# Packing and Pairing Charge on a Helical Face: Redesigning a Minibinder for a Flavodoxin Domain

## The chemical problem

The target was a flavodoxin domain-containing protein from Oscillospiraceae; domains of this family typically bind flavin mononucleotide. The site used here was built largely from helices. Pro40, Val41, Gly44 and Ala45 offered a shallow, mostly nonpolar surface with little to grip. Around it lay charged residues of both signs, including Glu17, Glu42, Arg49, Lys52 and Arg77, and a strand edge at Ile34, Thr35 and Ser36. A binder had to cover the greasy patch without leaving nearby charges poorly matched.

Target sequence: MKYNLIFYLSRKTSYCEKALRKALAPIGGEAHLITSATTPVELGAQVSRSLKLCPLTVIIGGFDSFEDDNLRVVLSRVFSNSALTLDNMRKLSAVSGSEGYIVRDKNQILLSFPDSPEDITEMCGEELLEYIGSKLSSVNG

The starting binder was a 65-residue minibinder.

Starting design: DIEIEEEVTFDFGDKIYKALFFKKDGESYLAITTIKNGKIINVALYKKIDNFYYKIKQKKYKISQ

Computed backbone of the complex, before any changes:
Amino acid sequence: MKYNLIFYLSRKTSYCEKALRKALAPIGGEAHLITSATTPVELGAQVSRSLKLCPLTVIIGGFDSFEDDNLRVVLSRVFSNSALTLDNMRKLSAVSGSEGYIVRDKNQILLSFPDSPEDITEMCGEELLEYIGSKLSSVNG
Amino acid sequence: DIEIEEEVTFDFGDKIYKALFFKKDGESYLAITTIKNGKIINVALYKKIDNFYYKIKQKKYKISQ
Repeated sequence: MKYNLIFYLSRKTSYCEKALRKALAPIGGEAHLITSATTPVELGAQVSRSLKLCPLTVIIGGFDSFEDDNLRVVLSRVFSNSALTLDNMRKLSAVSGSEGYIVRDKNQILLSFPDSPEDITEMCGEELLEYIGSKLSSVNG
Repeated sequence: DIEIEEEVTFDFGDKIYKALFFKKDGESYLAITTIKNGKIINVALYKKIDNFYYKIKQKKYKISQ
């Protein structure tokens, strides 16, 4: 399963990448593109590109940013320009109190995680992995 | 010799952004054009170094009312 990874205003990139790779390995996860963005406009460009190219997009970081820089605000703008809507957004939770998101559109899944390797590992539990694996297996054919 | 990789358009606020991902001389770039009220108000060029895009050039245009 190919996925694109976008770091957004994250500091623990190497640790989070390692945690994600380990978490997605059971369902055959393979990183295709790894990039980063430091502004809302860059993130919008990277997400828009990834949604054209890949069934699984993963964003790490941007949860502690203010207002227009906040990940959720940027995603709502990107989704308003595409056929995507936030109505399909669901929260992922960790014991730390951190939240992540999963958004599904037609043949794609977007995941957003906080800049925390521990939270990524916890949020990528068996239930989430089975959901991603079963839903995307028919998309990649 | 420029190789276009992807071109995307998205809205953010009251502006439209056109992003062009391309390669030139083996290097990866991102050009973002900002459009407001049908007029270009900014063009920014980024160069990819490792996994990061860094702004290397920008030209702003005066907004007409």

Its first strand ran over the helical face. The binder's Phe10 lay on the target's Val41, Gly44 and Ala45, while its Glu6 paired with Lys52. Tyr17 and Ile32 also covered Val41, and Phe21 reached Ala45, Gln46 and Arg49. At the other end, Asn51 and Phe52 met the strand edge.

Both the complexes and the verdicts on binding came from computer modeling, not from experiment. Each design below was compared with the incumbent, the best design up to that point. Where a model gave no trustworthy placement, its contacts could not be read, so any explanation is especially tentative.

## Y17W

The first design made one change, Y17W, in the binder's second strand. Tyr17 had rested against the target's Val41. The tryptophan design was expected to be a far weaker binder, and the incumbent stayed. The model did not place the new complex reliably, so no contacts for Trp17 can be described. Tryptophan is bulkier than tyrosine and lacks its hydroxyl group, and either difference may have mattered.

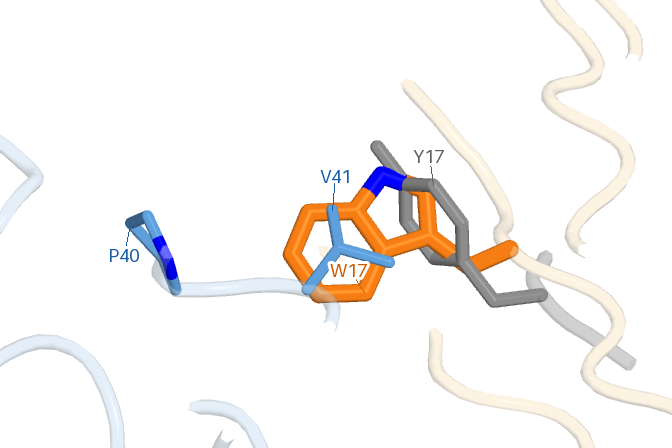
Close-up of Y17W, with the old side chain in gray, the new one in orange and the target's Pro40 and Val41 in blue. The close-ups each come from a single predicted structure, whose polar contacts are dashed; the text goes by what most predictions agree on, which may be fewer bonds.

## E6P

The next design changed Glu6 to proline in the first strand. Glu6 had lain against the target's Arg49 and Leu53 and formed a salt bridge with Lys52. By the score, E6P was greatly inferior, and Glu6 was retained. No dependable binding arrangement emerged. Proline carries no charge to offer Lys52 and also tends to disrupt strands, so the loss probably had more than one source.

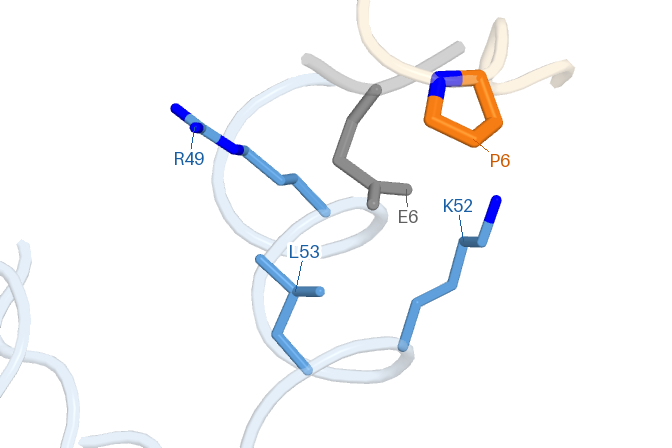
Close-up of E6P, laid onto the earlier design's pose, with the target's Arg49, Lys52 and Leu53.

## Y17V

This design returned to Tyr17, the neighbor of the target's Val41, and replaced it with valine. The prediction was again a much weaker binder, and the incumbent was unchanged. The modeled placement was too uncertain to show what Val17 touched. Valine is nonpolar, like its target neighbor, but it lacks both the ring and the hydroxyl of tyrosine; being greasy was apparently not enough.

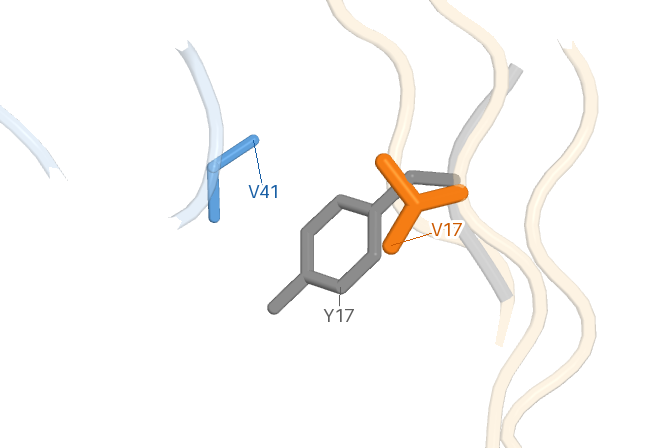
Close-up of Y17V, laid onto the earlier design's pose, with the target's Val41.

## Y17Q

Here Tyr17 became glutamine, a polar side chain without a ring, facing the same Val41 of the target. This design, too, was far inferior by the score, and tyrosine stayed in place. Its contacts could not be assigned with confidence. Glutamine keeps some polarity but gives up the aromatic surface, which may have left Val41 poorly covered.

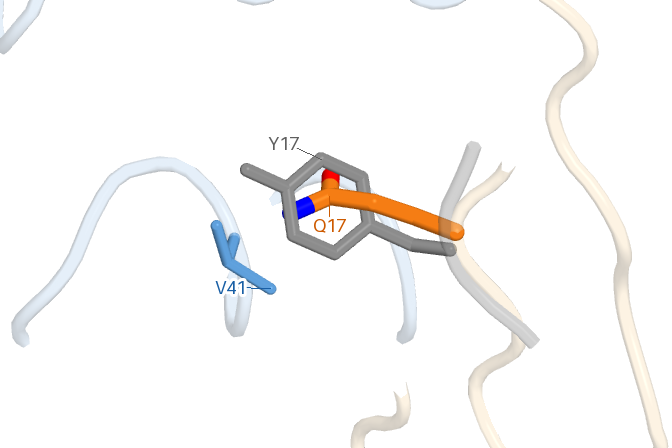
Close-up of Y17Q, laid onto the earlier design's pose, with the target's Val41.

## D11E

The change D11E kept the negative charge and lengthened the side chain by one carbon. In the incumbent, Asp11 of the first strand had sat against the target's Asn81. The glutamate design was expected to bind far less strongly and was not carried forward. The model offered no reliable position for Glu11. Since the charge was preserved, the added length is the likelier culprit.

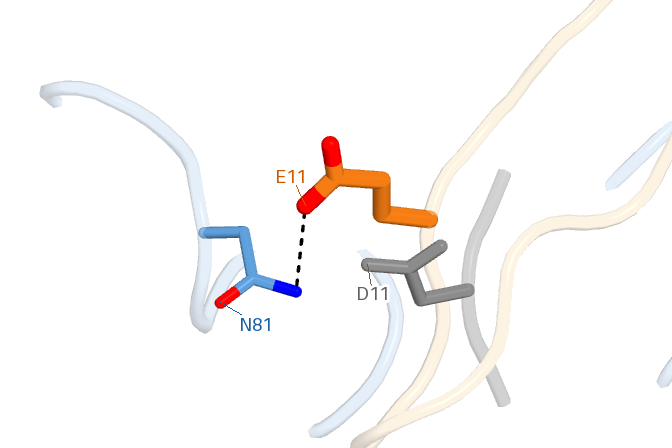
Close-up of D11E, with the target's Asn81.

## A19I and F52Y

Two changes were made together. Ala19, in the second strand, had only grazed the target's Ala45; it became isoleucine. Phe52, in the fifth strand, had covered the target's Ser36; it became tyrosine. The pair was predicted to be a much poorer binder, and neither change was kept. With no settled complex, new contacts were unavailable. Isoleucine added bulk and tyrosine added a polar group, but this design cannot say which did the harm.

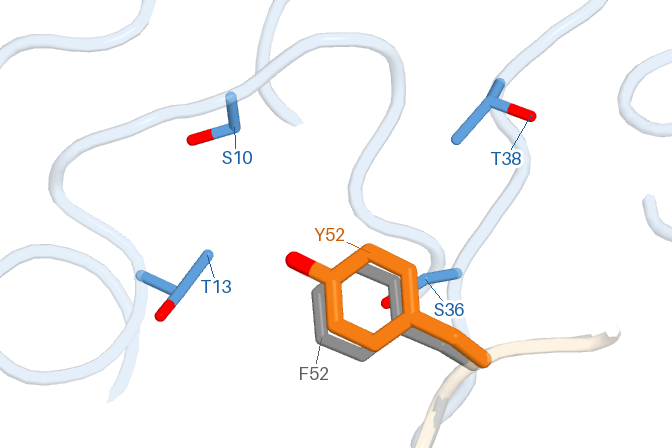
Close-up of F52Y, with the target's Ser10, Thr13, Ser36 and Thr38.

## E6R and V8L

This design altered two residues in the first strand. Glu6, the salt-bridge partner of the target's Lys52, became arginine, and Val8, which lay on Ser48, became leucine. The score placed the design far below the incumbent, which stood. No trustworthy interface was modeled. Arginine would bring positive charge toward Arg49 and Lys52, a plausible source of repulsion, though the larger leucine may have contributed.

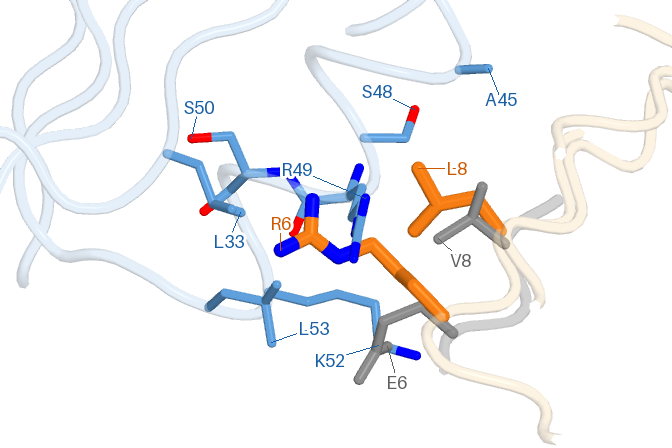
Close-up of E6R and V8L, laid onto the earlier design's pose, with the target's Leu33, Ala45, Ser48, Arg49, Ser50, Lys52 and Leu53.

## E5L and F52W

Again two changes arrived together. Glu5, in the first strand, had made only slight contact with the target's Arg49 and became leucine. Phe52, against Ser36, became tryptophan. A far weaker binder was expected, and both original residues were retained. The modeled pose was too doubtful to yield contacts. The design lost a negative charge near Arg49 and gained aromatic bulk near Ser36; the two effects cannot be separated.

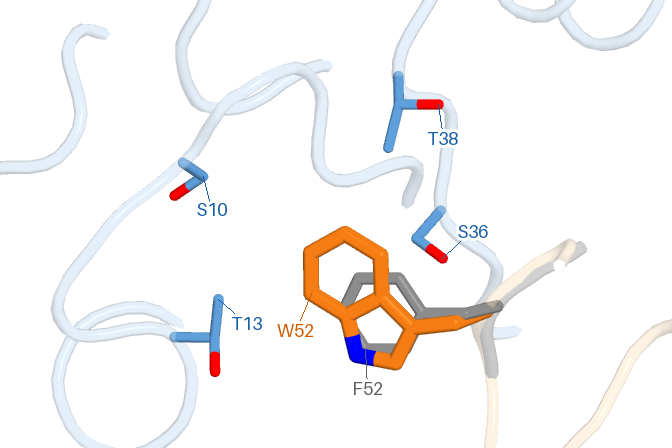
Close-up of F52W, with the target's Ser10, Thr13, Ser36 and Thr38.

## F10Y

Phe10, in the first strand, had covered the target's Val41, Gly44 and Ala45. The change F10Y kept the ring and added a hydroxyl group. The design was nevertheless far inferior by the score, so phenylalanine remained. The model gave no dependable location for Tyr10. The extra polar group may have been costly against such a nonpolar patch.

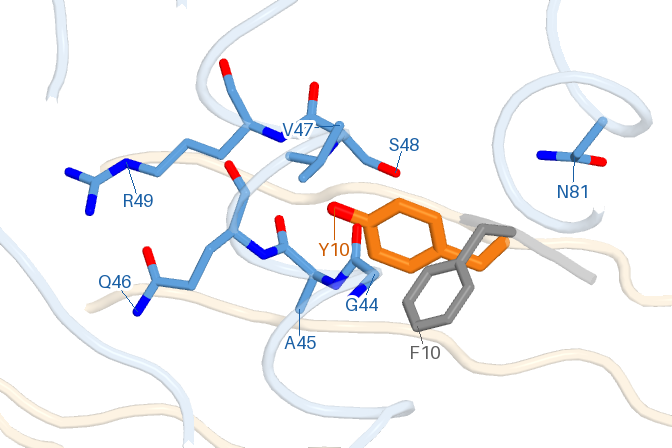
Close-up of F10Y, laid onto the earlier design's pose, with the target's Gly44, Ala45, Gln46, Val47, Ser48, Arg49 and Asn81.

## I32A

Ile32, in the third strand, had shared in covering the target's Val41. The change I32A trimmed it to a much smaller nonpolar side chain. The resulting design was expected to be a far weaker binder, and isoleucine stayed. No confident complex was available to show what remained in contact. The simplest inference is that alanine left too little nonpolar surface to cover Val41.

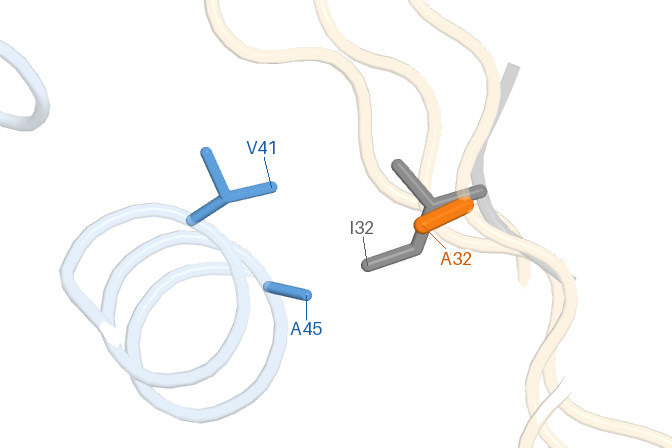
Close-up of I32A, laid onto the earlier design's pose, with the target's Val41 and Ala45.

## F12L

Phe12 sat in a loop just after the first strand, against the target's Pro40, Val74 and Arg77. The change F12L exchanged its aromatic ring for a smaller, branched nonpolar chain. This design was expected to be a far stronger binder and became the new incumbent, carrying F12L forward. In its model, Leu12 touched Pro40 and Val41, no longer reaching Val74 or Arg77. A compact nonpolar side chain may suit this pair of nonpolar neighbors better than a broad ring.

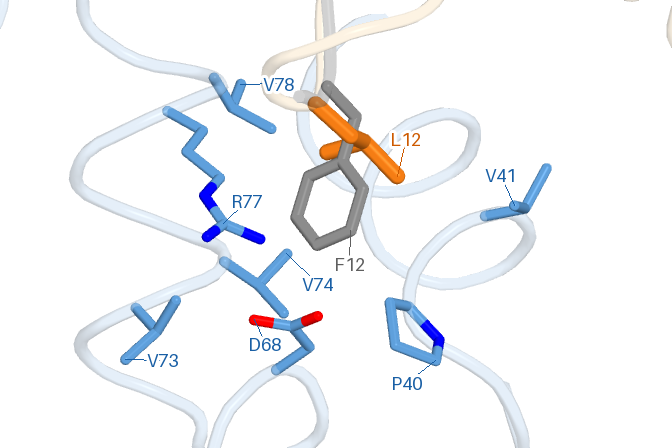
Close-up of F12L, with the target's Pro40, Val41, Asp68, Val73, Val74, Arg77 and Val78.

## A19P

Working from the Leu12 design, this change replaced Ala19 with proline. Ala19 lay in the second strand and only brushed the target's Ala45. The proline design was predicted to bind far more weakly, and the incumbent held. Its placement on the target was unreliable. Because Ala19 had contributed so little direct contact, damage to the binder's own strand, where proline is usually a poor fit, is a reasonable suspicion.

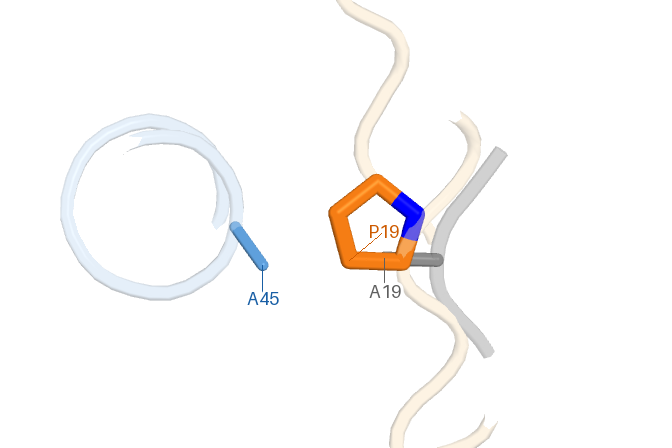
Close-up of A19P, laid onto the earlier design's pose, with the target's Ala45.

## E7Y and N51R

Two changes were combined on the Leu12 design. Glu7, in the first strand, had hydrogen-bonded to the target's Lys52 through its backbone; it became tyrosine. Asn51, in a loop, had lain on Ile34 and used its backbone to hydrogen-bond with Thr35 and Ser36; it became arginine. The design was superior by the score, a plain gain, and both changes entered the incumbent. Tyr7 kept the backbone hydrogen bond to Lys52. Arg51 still covered Ile34 and now formed a salt bridge with Glu17. That charge pairing is an attractive explanation, but this design alone could not divide the credit.

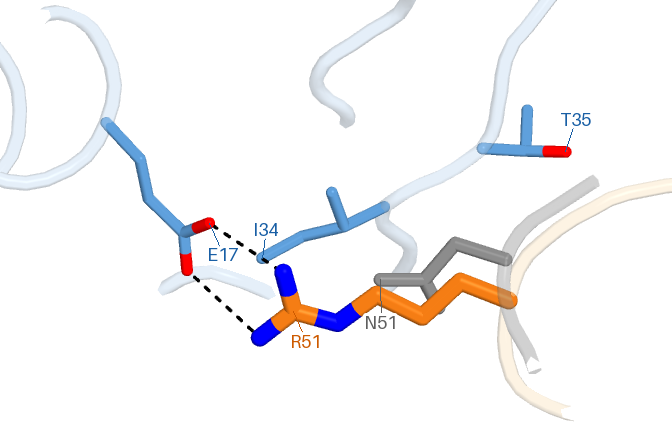
Close-up of N51R, with the target's Glu17, Ile34 and Thr35.

## L12F and R51G

This design restored phenylalanine at position 12, where Leu12 had covered the target's Pro40 and Val41. It also replaced Arg51, the partner of Glu17 and neighbor of Ile34, with glycine. It was expected to be a far weaker binder, and the incumbent kept Leu12 and Arg51. Phe12 returned to Pro40, Val74 and Arg77, while Gly51 made only slight contact with Ile34 and Thr35. The binder's Asp11 also lost its contact with Asn81. Glycine has no side chain to pair with Glu17, but the two changes' shares in the loss remain unresolved.

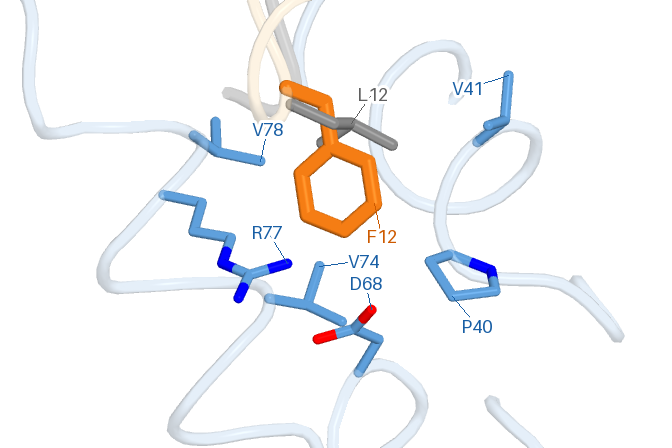
Close-up of L12F, with the target's Pro40, Val41, Asp68, Val74, Arg77 and Val78.

## R51L

Here only Arg51 was altered, to leucine, giving a direct test of the residue that paired with the target's Glu17 and covered Ile34. By the score the design was far inferior, so arginine stayed. Leu51 still lay on Ile34, but the salt bridge was gone. The binder also shifted on the target, and contacts from its Asp11 to Asn81 and its Tyr46 to Glu42 disappeared. Nonpolar contact apparently could not make up for the missing positive charge.

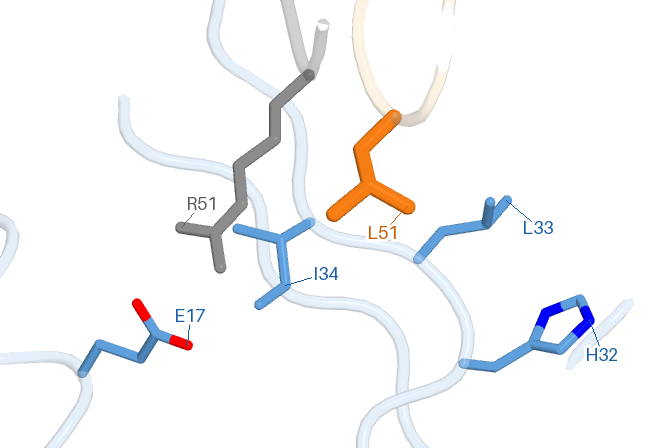
Close-up of R51L, with the target's Glu17, His32, Leu33 and Ile34.

## A31G

Ala31, in the third strand, had no lasting contact with the target. The change A31G removed its small side chain. This design was expected to be a stronger binder, by a plain margin, and the change was carried into the incumbent. Gly31 made no lasting contact either. The interface therefore does not explain the gain; an effect within the binder itself is possible but was not shown.

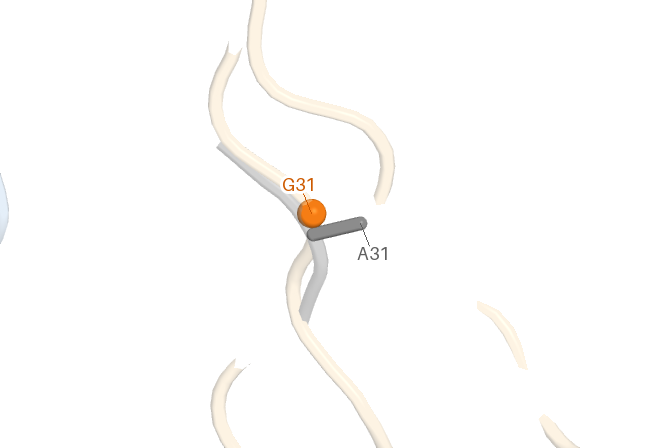
Close-up of A31G, where no target residue is close enough to be drawn.

## V8I

Val8, in the first strand, lay on the target's Ser48 and Arg49 in the incumbent. The change V8I added one carbon to this nonpolar side chain. The design was expected to be a weaker binder, a plain step down, and valine was kept. Ile8 touched Ser48, Arg49 and also Lys52. Around it, the binder's Glu5 and Glu6 formed salt bridges with Arg49, but Glu6 lost its contact and salt bridge with Lys52, and Tyr46 lost Glu42. The larger side chain may have disturbed a better arrangement of charges, even though it gained contact itself.

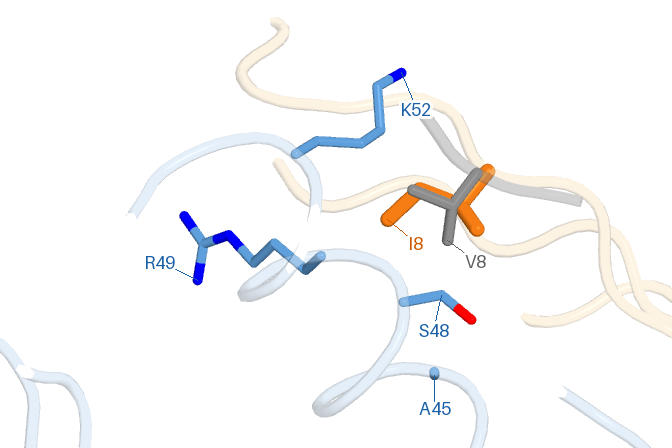
Close-up of V8I, with the target's Ala45, Ser48, Arg49 and Lys52.

## The resulting design

The last incumbent, and so the best design overall, carried E7Y, F12L, A31G and N51R. It was expected to be a far stronger binder than the starting design, and its modeled interface was confident.

Final design: DIEIEEYVTFDLGDKIYKALFFKKDGESYLGITTIKNGKIINVALYKKIDRFYYKIKQKKYKISQ

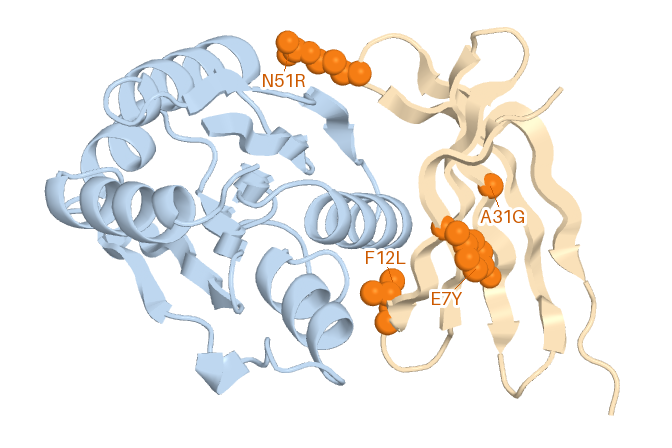
The whole final complex, with the target in pale blue, the binder in pale orange, and the side chains that differ from the start as orange spheres.

## What this target wants from a binder

The predictions favored a nonpolar center with charge pairing at its edges. Over the target's Val41, Gly44 and Ala45, they favored phenylalanine at position 10 and isoleucine at 32; an added hydroxyl or a sharp loss of bulk was costly. Tyrosine was favored at 17, since larger aromatic, small nonpolar and ringless polar replacements all fared badly. At 12, leucine was favored over phenylalanine beside Pro40 and Val41.

Charge needed to match its surroundings. Glutamate at 6 suited Lys52, and proline there was heavily penalized; arginine also failed, though alongside another change. Arginine at 51 suited Glu17, and leucine's failure there showed that covering Ile34 was insufficient. Aspartate at 11 was favored over the longer glutamate near Asn81.

Size also mattered at 8, where valine surpassed isoleucine beside Ser48 and Arg49; leucine was tried only in combination. At 52, phenylalanine remained the safe choice, but both alternatives came with second changes, so its importance is less certain. The separate value of tyrosine at 7 is likewise unknown.

Finally, a position need not touch the target to matter. Proline at 19 was strongly disfavored and glycine at 31 was favored, although neither original alanine made substantial contact. For this target, the predictions advise keeping the nonpolar center well filled, matching the charges around it, and avoiding proline in the strands tested.